Designing an Antibody Fv Against a Streptomyces IPT/TIG Domain Protein

The target is an IPT/TIG domain-containing protein from Streptomyces, and the sequence used here may be a single domain of it. The binding site spans strands and loops, combining a glycine-rich stretch, a pair of leucines, a proline and several charged side chains.

Target sequence: MMTMSLQIDSIDPAQGKQGDQVTLTGTLLRAQALRWGEEEWEEGQWEGGGSKPGEAEIYFTVPEGEGTIQVVAVNGDEQSNAVEFTYV

Starting antibody: VH: QVQLVQSGAEVKKPGASVKVSCKGSGYTFTRYSIHWVRQAPGQRLEWIGEIDTEDGDTKYNQKFKGRVTLTVDISASTAYMELSSLRSEDTAVYYCARDLFSAPWLVAFAIWGQGTLVTVSS VL: DVVMTQSPLSLPVTPGEPASISCRSSQSLLYYEDLDLLNWYLQKPGQSPQLLIYGASFRRSGVPDRFSGSGSGTDFTLKISRVEAEDVGVYYCMQSLQTPLTFGQGTKVEIK

This is the structural model for those sequences.
């Protein structure tokens, strides 16, 4: 039951500060980039993983910033749903 | 930027050993296993083994078991491959490679070192 | 060991034309539902291999969309819709279902 559409099921933590480690979980095996607000991140700014088939994870470290940021996984023109991270 | 940088070329006599280093940078070193792959002149790529960089656990191609040892130095973000009892047929370019994902069930070599030529001649 | 067999072993092409490379495994590579553990790599002259396709059909980030992978089970195909000069090199399939990980013989693509 391998889903093909990019989807983010969760973001943990959804709030934090610069330097915190965040994990996205979802249908992310095909993700090629992560969009953080208006920035598209390249290899090294995020890492992929997961311990189970059919569930993928994306890891990243929160950069300097403020407010609420939309996070989207991307494959070319294909985009996941957005999830939010809020600076506190 | 994510990269793997290997030690330089080696020339060895039969019966000797060689130790090739592979330094990772631009990523969380302990999150990904390091694999070793070789390519003899005109031959296909051949997997040697892998090492879990977090706990040092290894898997070897049985063809090389007993002659190959994989290790890591976490503080230096460096993996090592030592091959002993060298023979002329061990002449090859040796690559280290990192997986695309930190996922043990999916292996796809996204990051490769530049290769280390090991020449074994009498 | 899982044996990987590629054809053709040599593929001279004219720039702008399509190319197709076959890879066959000695046993099914299906791991989980629709996920086949089959990769494609390109090794350009004098370079390390580079990953093109993983999971039989998923393009690695930065790989042009003229490259596509297809197939399942034991039969897999890499297609290049319009070959460019930069596509020359040796293409390898690799299975990662079980150790030892094994590669095909390689398909040398060159401009004729």
């Amino acid at each position: 039951m391998m889903t093909m559409s990019l989807q983010i099921d969760s973001i943990d933590p959804a709030q934090g500060k610069q330097g915190d480690q965040v994990t996205l979980t979802g249908t992310l095996l095909r993700a090629q980039a992560l969009r953080w607000g208006e920035e598209e991140w390249e290899e090294g700014q995020w890492e992929g993983g997961g311990s189970k088939p059919g569930e993928a994870e994306i890891y990243f470290t929160v950069p300097e910033g403020e407010g609420t940021i939309q996070v989207v996984a991307v494959n070319g023109d294909e985009q996941s749903n957005a999830v939010e991270f809020t600076y506190v | 930027q994510v990269q793997l940088v290997q030690s330089g070329a080696e020339v060895k006599k039969p019966g000797a050993s060689v130790k090739v280093s592979c330094k990772g940078s631009g990523y969380t070193f302990t999150r990904y296993s390091i694999h070793w792959v070789r390519q003899a002149p005109g031959q296909r790529l051949e997997w040697i083994g892998e090492i879990d960089t977090e706990d040092g656990d290894t898997k070897y191609n049985q063809k090389f078991k007993g002659r190959v040892t994989l290790t890591v130095d976490i503080s230096a973000s460096t993996a090592y491959m030592e091959l002993s009892s060298l023979r002329s047929e061990d002449t090859a370019v040796y690559y280290c490679a990192r997986d695309l994902f930190s996922a043990p069930w999916l292996v796809a070599f996204a990051i490769w070192g530049q290769g280390t030529l090991v020449t074994v001649s009498s | 060991d899982v044996v990987m067999t590629q054809s053709p072993l040599s593929l001279p092409v004219t720039p702008g034309e399509p190319a197709s490379i076959s890879c066959r495994s000695s046993q099914s590579l299906l791991y989980y539902e629709d996920l086949d553990l089959l990769n494609w790599y390109l090794q350009k002259p004098g370079q390390s291999p580079q990953l093109l396709i993983y999971g039989a059909s998923f393009r690695r980030s930065g790989v042009p969309d003229r490259f596509s992978g297809s197939g399942s089970g034991t039969d897999f195909t890499l297609k290049i819709s319009r070959v460019e000069a930069e596509d020359v090199g040796v293409y390898y399939c690799m299975q990662s279902l079980q150790t030892p990980l094994t590669f095909g013989q390689g398909t040398k693509v060159e401009i004729k």

All structures and effects on binding described here are predicted by computation, not measured. Numbering is sequential along each chain, and antibody residues are marked heavy or light.

In the starting model, heavy CDR-H3 lies against target Leu29 and the stretch from Gly48 to Pro53, while heavy CDR-H1 meets target Glu47. The light chain reaches target Met2, Leu29, Arg30, Gln32, Glu43 and Pro53. Each trial is compared with the parent sequence, meaning the best design so far.

Trial 1. Light Y54D, a framework replacement, is predicted to impair binding. The tyrosine rests against target Leu29 and hydrogen-bonds to its backbone, whereas the aspartate cannot be placed reliably. A short, charged side chain is probably a poor substitute for a ring that both covers a leucine and reaches its main chain. The parent sequence is kept.

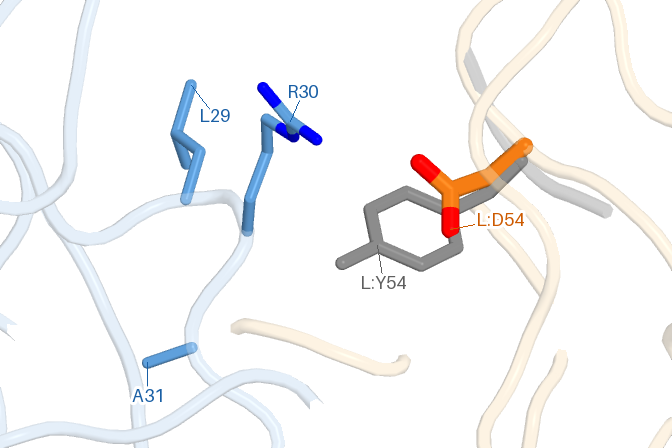
Light Y54D beside target Leu29, Arg30 and Ala31, with the old side chain gray, the new one orange and the target residues blue. In every panel, a dashed line is a polar contact in that particular model; the text goes by what most predictions agree on, which may be fewer bonds.

Trial 2. Heavy I111N + light E33W, in CDR-H3 and CDR-L1, comes out behind in the prediction. Neither original residue has a steady contact with the target. Heavy Asn111 only grazes target Glu43, while light Trp33 lies against target Met2, Lys52 and Pro53, and neighboring light Tyr32 loses its contact with that proline. The tryptophan may displace its neighbor, or losing the isoleucine may unsettle the heavy loop. The effects cannot be separated, and both replacements are dropped.

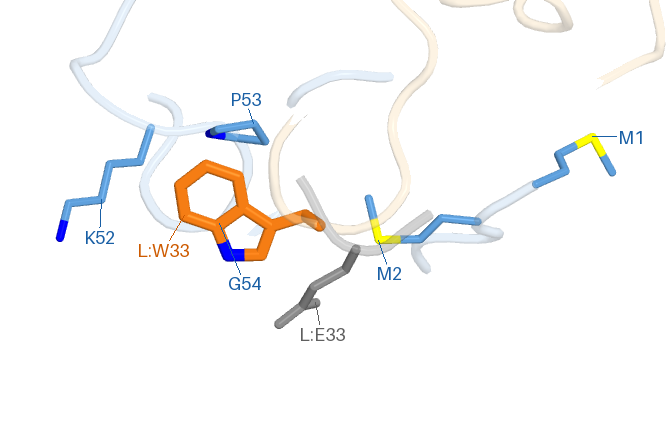
Light E33W with target Met2, Lys52 and Pro53.

Trial 3. Heavy F101W, in CDR-H3, is predicted to improve binding. Phenylalanine touches target Leu29 and Gly48, and tryptophan extends that footprint to Leu28, Gly49 and Ala56. Glycines leave the backbone open to a flat ring, and leucines offer nonpolar surface, so the larger indole plausibly fills this site better. The gain comes despite the loss of two backbone hydrogen bonds, from heavy Thr28 to target Glu47 and from heavy Ser102 to target Gly50. Heavy Trp101 enters the parent sequence.

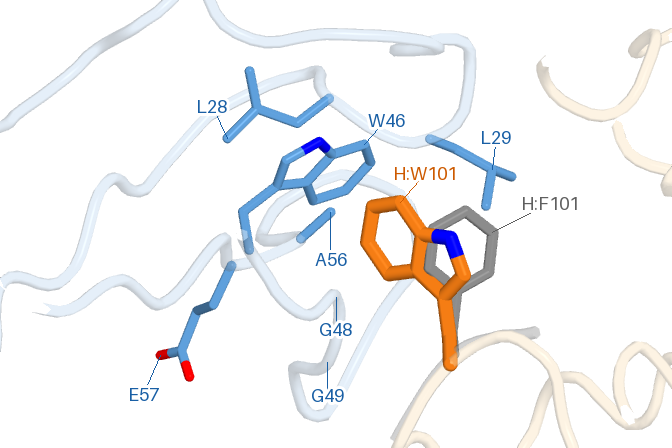
Heavy F101W among target Leu28, Leu29, Gly48, Gly49 and Ala56.

Trial 4. Heavy A103S + light D36H, in CDR-H3 and CDR-L1, is predicted to be neutral. Where the alanine simply touches target Gly49, the serine hydrogen-bonds to the backbone of Gly49 and Gly50, and heavy Ser102 gains a bond to target Gly48. Light position 36 has no steady target contact with either side chain. The contacts do not explain why the added bonds bring no net gain, and the pair is not retained.

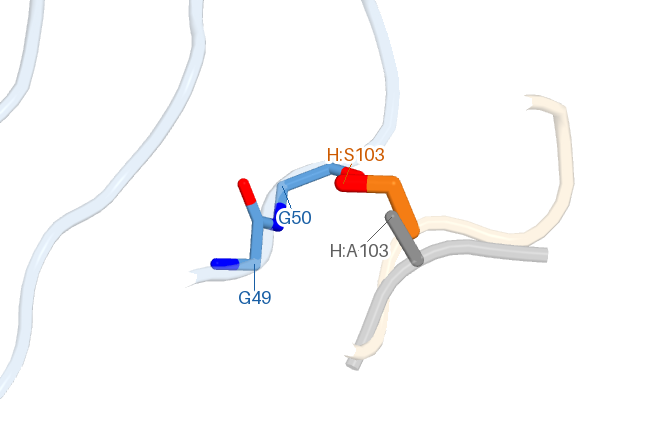
Heavy A103S beside target Gly49 and Gly50.

Trial 5. With light R59N, in CDR-L2, predicted affinity is about the same. Both residues hydrogen-bond to target Gln32 through their own backbone, which probably explains why the side chain matters little. The parent sequence keeps arginine.

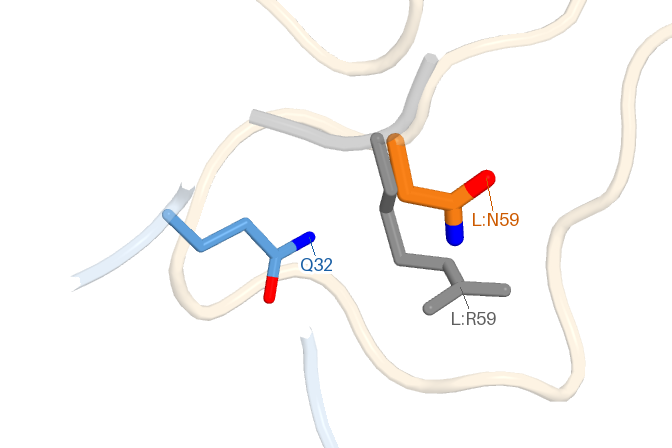
Light R59N beside target Gln32.

Trial 6. Heavy W101Y + V107T, both in CDR-H3, is predicted to be strongly deleterious. The tyrosine still touches target Leu29, Gly48 and Gly49 and adds a hydrogen bond to the Leu29 backbone, but it gives up Leu28 and Ala56. The two backbone bonds lost in trial 3 return. Heavy position 107 has no steady target contact before or after. Reduced nonpolar coverage may be responsible, although the threonine could also disturb the loop from within. Neither replacement is kept.

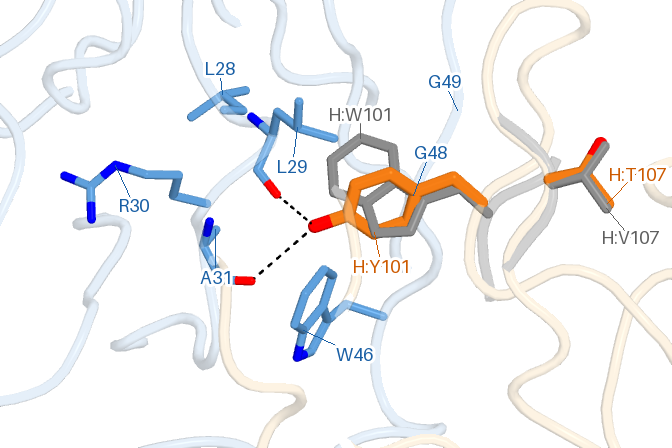
Heavy W101Y + V107T, with target Leu28, Leu29, Gly48 and Gly49.

Trial 7. Heavy R31N, in CDR-H1, comes out about level with the parent sequence in the prediction. Arginine forms a salt bridge with target Glu47, which the shorter, neutral asparagine scarcely reaches. The bridge seems to contribute little, as often happens when water competes for both charges. Arginine stays.

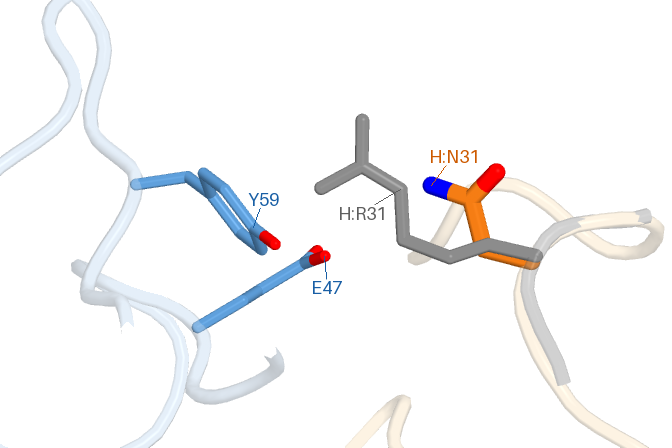
Heavy R31N with target Glu47 and Tyr59.

Trial 8. Light Y32L, in CDR-L1, leaves predicted binding essentially unchanged. Tyrosine lies against target Pro53 and Gly54, while leucine only brushes Lys52 and Pro53. Light Asp34 gains a contact with target Pro53, which may compensate for the missing ring. The replacement is not carried forward.

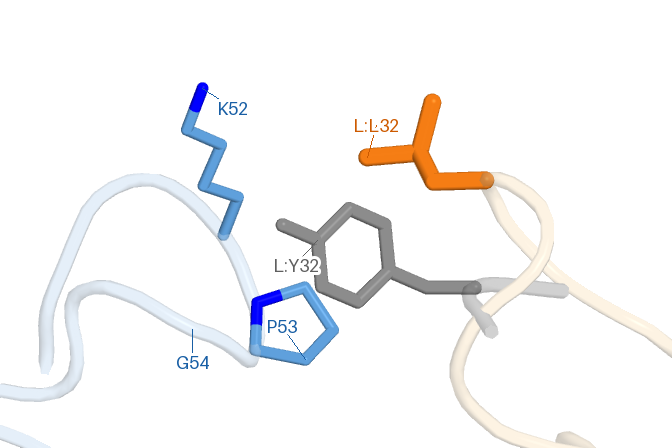
Light Y32L beside target Lys52, Pro53 and Gly54.

Trial 9. Light F58Y, in CDR-L2, is predicted to be neutral. Either ring sits against target Leu29 and Arg30, although tyrosine loses the contact with Met4. The shared aromatic ring apparently does most of the work here, and phenylalanine remains.

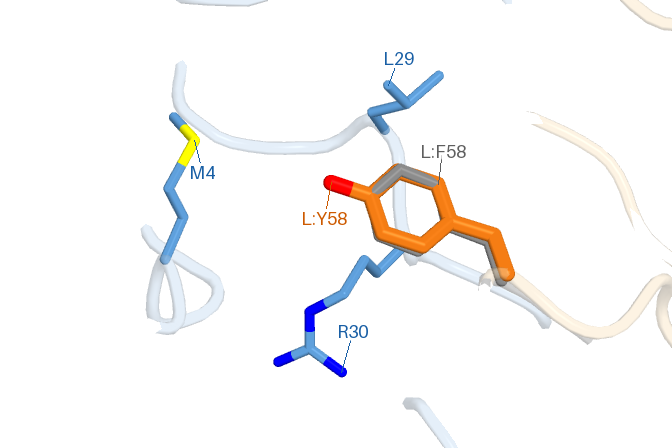
Light F58Y with target Met4, Leu29 and Arg30.

Trial 10. With heavy W101H, predicted affinity is far lower. Tryptophan spans target Leu28, Leu29, Gly48, Gly49 and Ala56, but the position of the histidine is too uncertain to assign contacts. Its smaller, more polar ring is presumably ill suited to the leucine surface. The parent sequence stands.

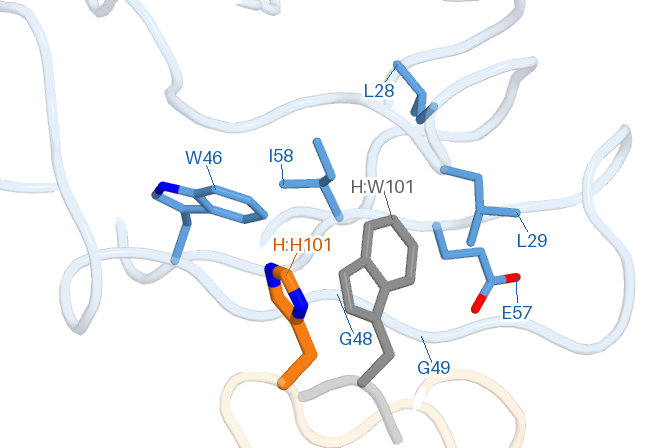
Heavy W101H among target Leu28, Leu29, Trp46, Gly48 and Gly49.

Trial 11. Heavy S102Y, in CDR-H3, makes no clear difference to predicted binding. The main-chain hydrogen bond with target Gly48 persists, another forms with Gly50, and the new ring meets target Tyr59. This position appears to act mainly through its backbone, so very different side chains can serve. Serine is retained.

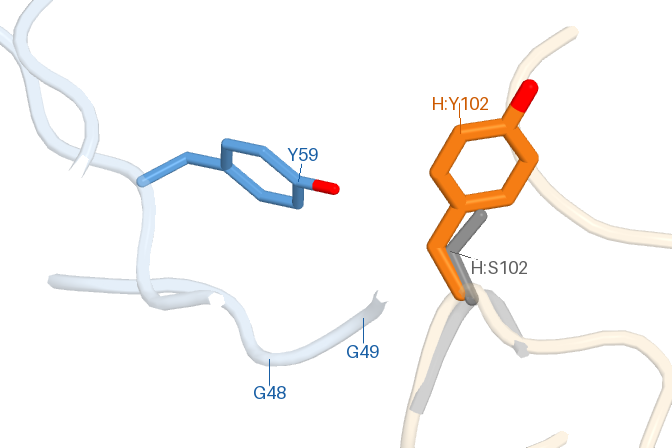
Heavy S102Y with target Gly48, Gly49 and Tyr59.

Trial 12. Heavy W101L is predicted to impair binding. Of the broad patch covered by tryptophan, leucine touches only target Gly48. Hydrogen bonds from heavy Thr28 to target Glu47 and from heavy Ser102 to target Gly50 return without making up the loss. Nonpolar character alone seems insufficient, and a wide, flat ring probably matters too. Tryptophan stays.

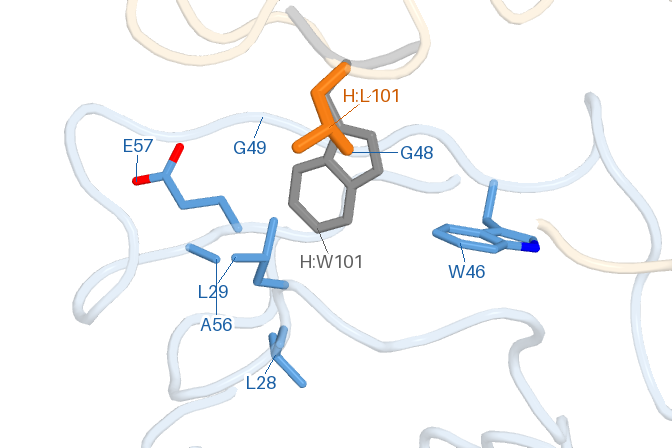
Heavy W101L among target Leu28, Leu29, Gly48, Gly49 and Ala56.

Trial 13. Heavy W101Y + W105F, both in CDR-H3, comes out behind in the prediction. The tyrosine hydrogen-bonds to the backbone of target Leu29 and Ala31 but loses contact with Leu28, Gly49 and Ala56. The phenylalanine preserves packing against target Leu29, Ser51, Lys52 and Pro53, yet it has no indole NH, and the bonds to the Gly50 and Ser51 backbone disappear. Elsewhere, light Tyr54 no longer rests on target Leu29, and the backbone bonds lost in trial 3 return. Either replacement could account for the decline, and both are discarded.

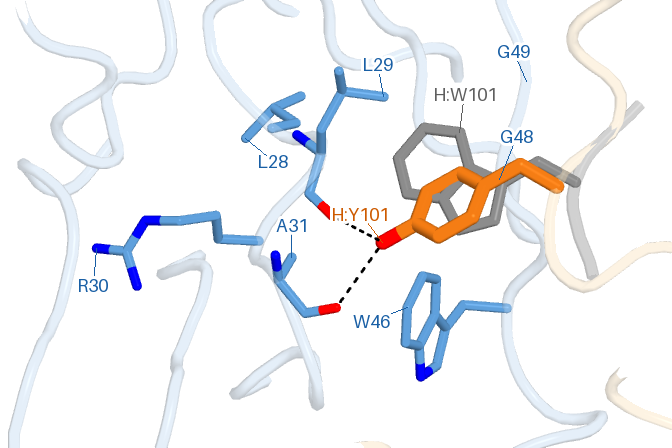
Heavy W101Y with target Leu28, Leu29, Ala31 and Gly48.

Trial 14. Heavy W105L is predicted to impair binding severely. Leucine touches the same target residues as tryptophan, Leu29 and Ser51 through Pro53, but the hydrogen bonds to the Gly50 and Ser51 backbone are lost. Light Tyr31 and Leu35 also lose contact with target Pro53, and the latter with target Leu29. New contacts from heavy Val2 to target Glu43 and heavy Thr28 to target Glu47 do not compensate. The indole probably both anchors the target loop and supports the adjoining light-chain contacts, and it remains in the parent sequence.

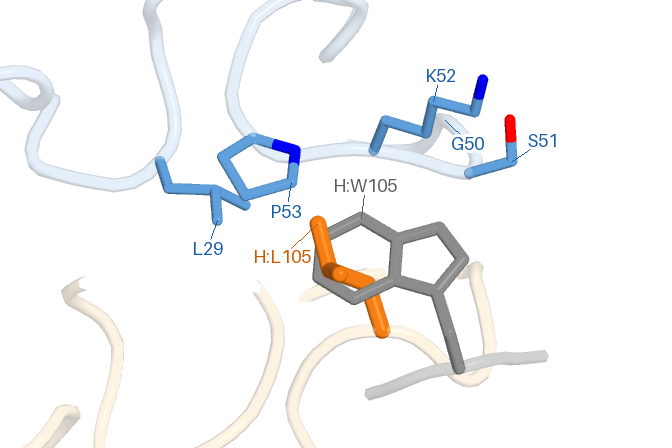
Heavy W105L beside target Leu29 and Gly50 through Pro53.

Trial 15. Heavy D57E + D99P, in CDR-H2 and CDR-H3, is predicted to be beneficial. Neither position has a steady target contact before or after, so the effect appears indirect. Heavy Thr28 regains its hydrogen bonds to target Glu47, and heavy Tyr32 gains one to the target Gly48 backbone. Meanwhile, contacts lapse between heavy Trp101 and target Ala56, heavy Ala103 and target Gly49, and light Leu35 and target Leu29. Proline might restrain CDR-H3 in a useful shape, but neither replacement can be credited alone. Both join the parent sequence.

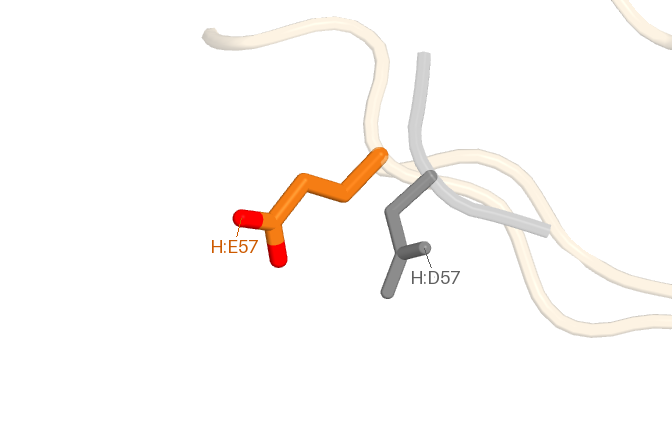
Heavy D57E, with no target residue near enough to be drawn.

Trial 16. With heavy A103S alone, predicted affinity is higher. The alanine now only grazes target Gly50, whereas serine hydrogen-bonds to the backbone of Gly49 and Gly50, and heavy Ser102 gains a bond to target Gly48. A small hydroxyl group seems well matched to this exposed main chain. The same bonds bring no gain in trial 4, perhaps because light D36H offsets them or because the benefit depends on the replacements of trial 15. The serine is carried forward.

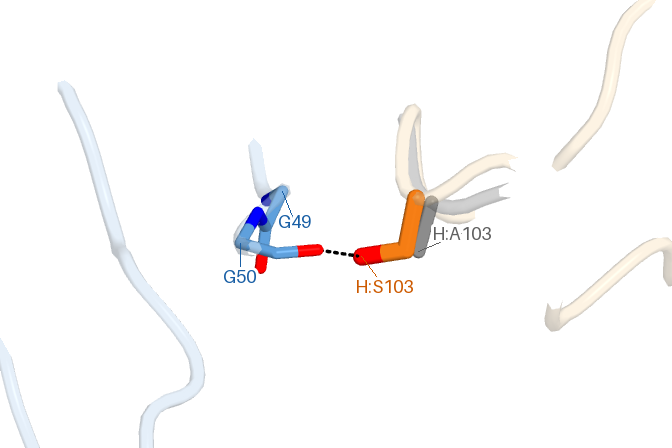
Heavy A103S with target Gly49 and Gly50.

The best design carries heavy D57E + D99P + F101W + A103S and an unchanged light chain. It comes out far ahead of the starting antibody in the prediction, and its interface is modelled with confidence.

Final antibody: VH: QVQLVQSGAEVKKPGASVKVSCKGSGYTFTRYSIHWVRQAPGQRLEWIGEIDTEDGETKYNQKFKGRVTLTVDISASTAYMELSSLRSEDTAVYYCARPLWSSPWLVAFAIWGQGTLVTVSS VL: DVVMTQSPLSLPVTPGEPASISCRSSQSLLYYEDLDLLNWYLQKPGQSPQLLIYGASFRRSGVPDRFSGSGSGTDFTLKISRVEAEDVGVYYCMQSLQTPLTFGQGTKVEIK

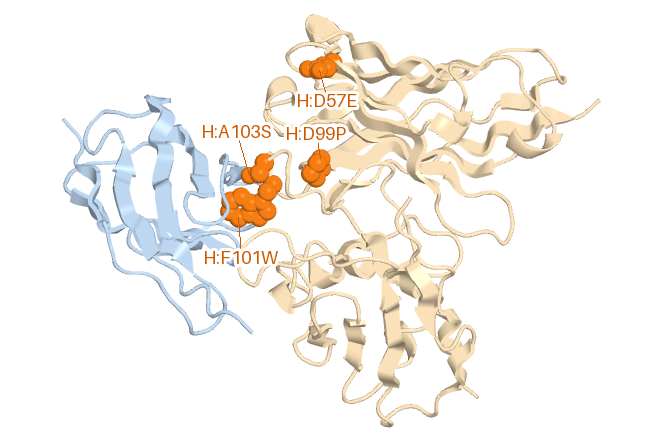
The whole final complex, with the target pale blue, the antibody pale orange and the side chains that differ from the start as orange spheres.

The predictions favor a binder whose CDR-H3 covers the target's leucines and hydrogen-bonds to its glycine-rich backbone. Tryptophan is preferred at heavy 101, where it finally lies against target Leu28, Leu29, Trp46, Gly48, Gly49 and Ile58, and at heavy 105, where it combines packing with bonds to the target backbone. Between them, heavy 102 accepts serine or tyrosine, and heavy 103 favors serine, at least alongside the jointly beneficial heavy Glu57 and Pro99. Light 54 favors tyrosine over aspartate beside target Leu29, while heavy 31 and light 32, 58 and 59 tolerate the replacements tried. The predictions argue chiefly against shrinking either heavy-chain tryptophan, and against assuming that an extra contact or hydrogen bond elsewhere will repay the loss.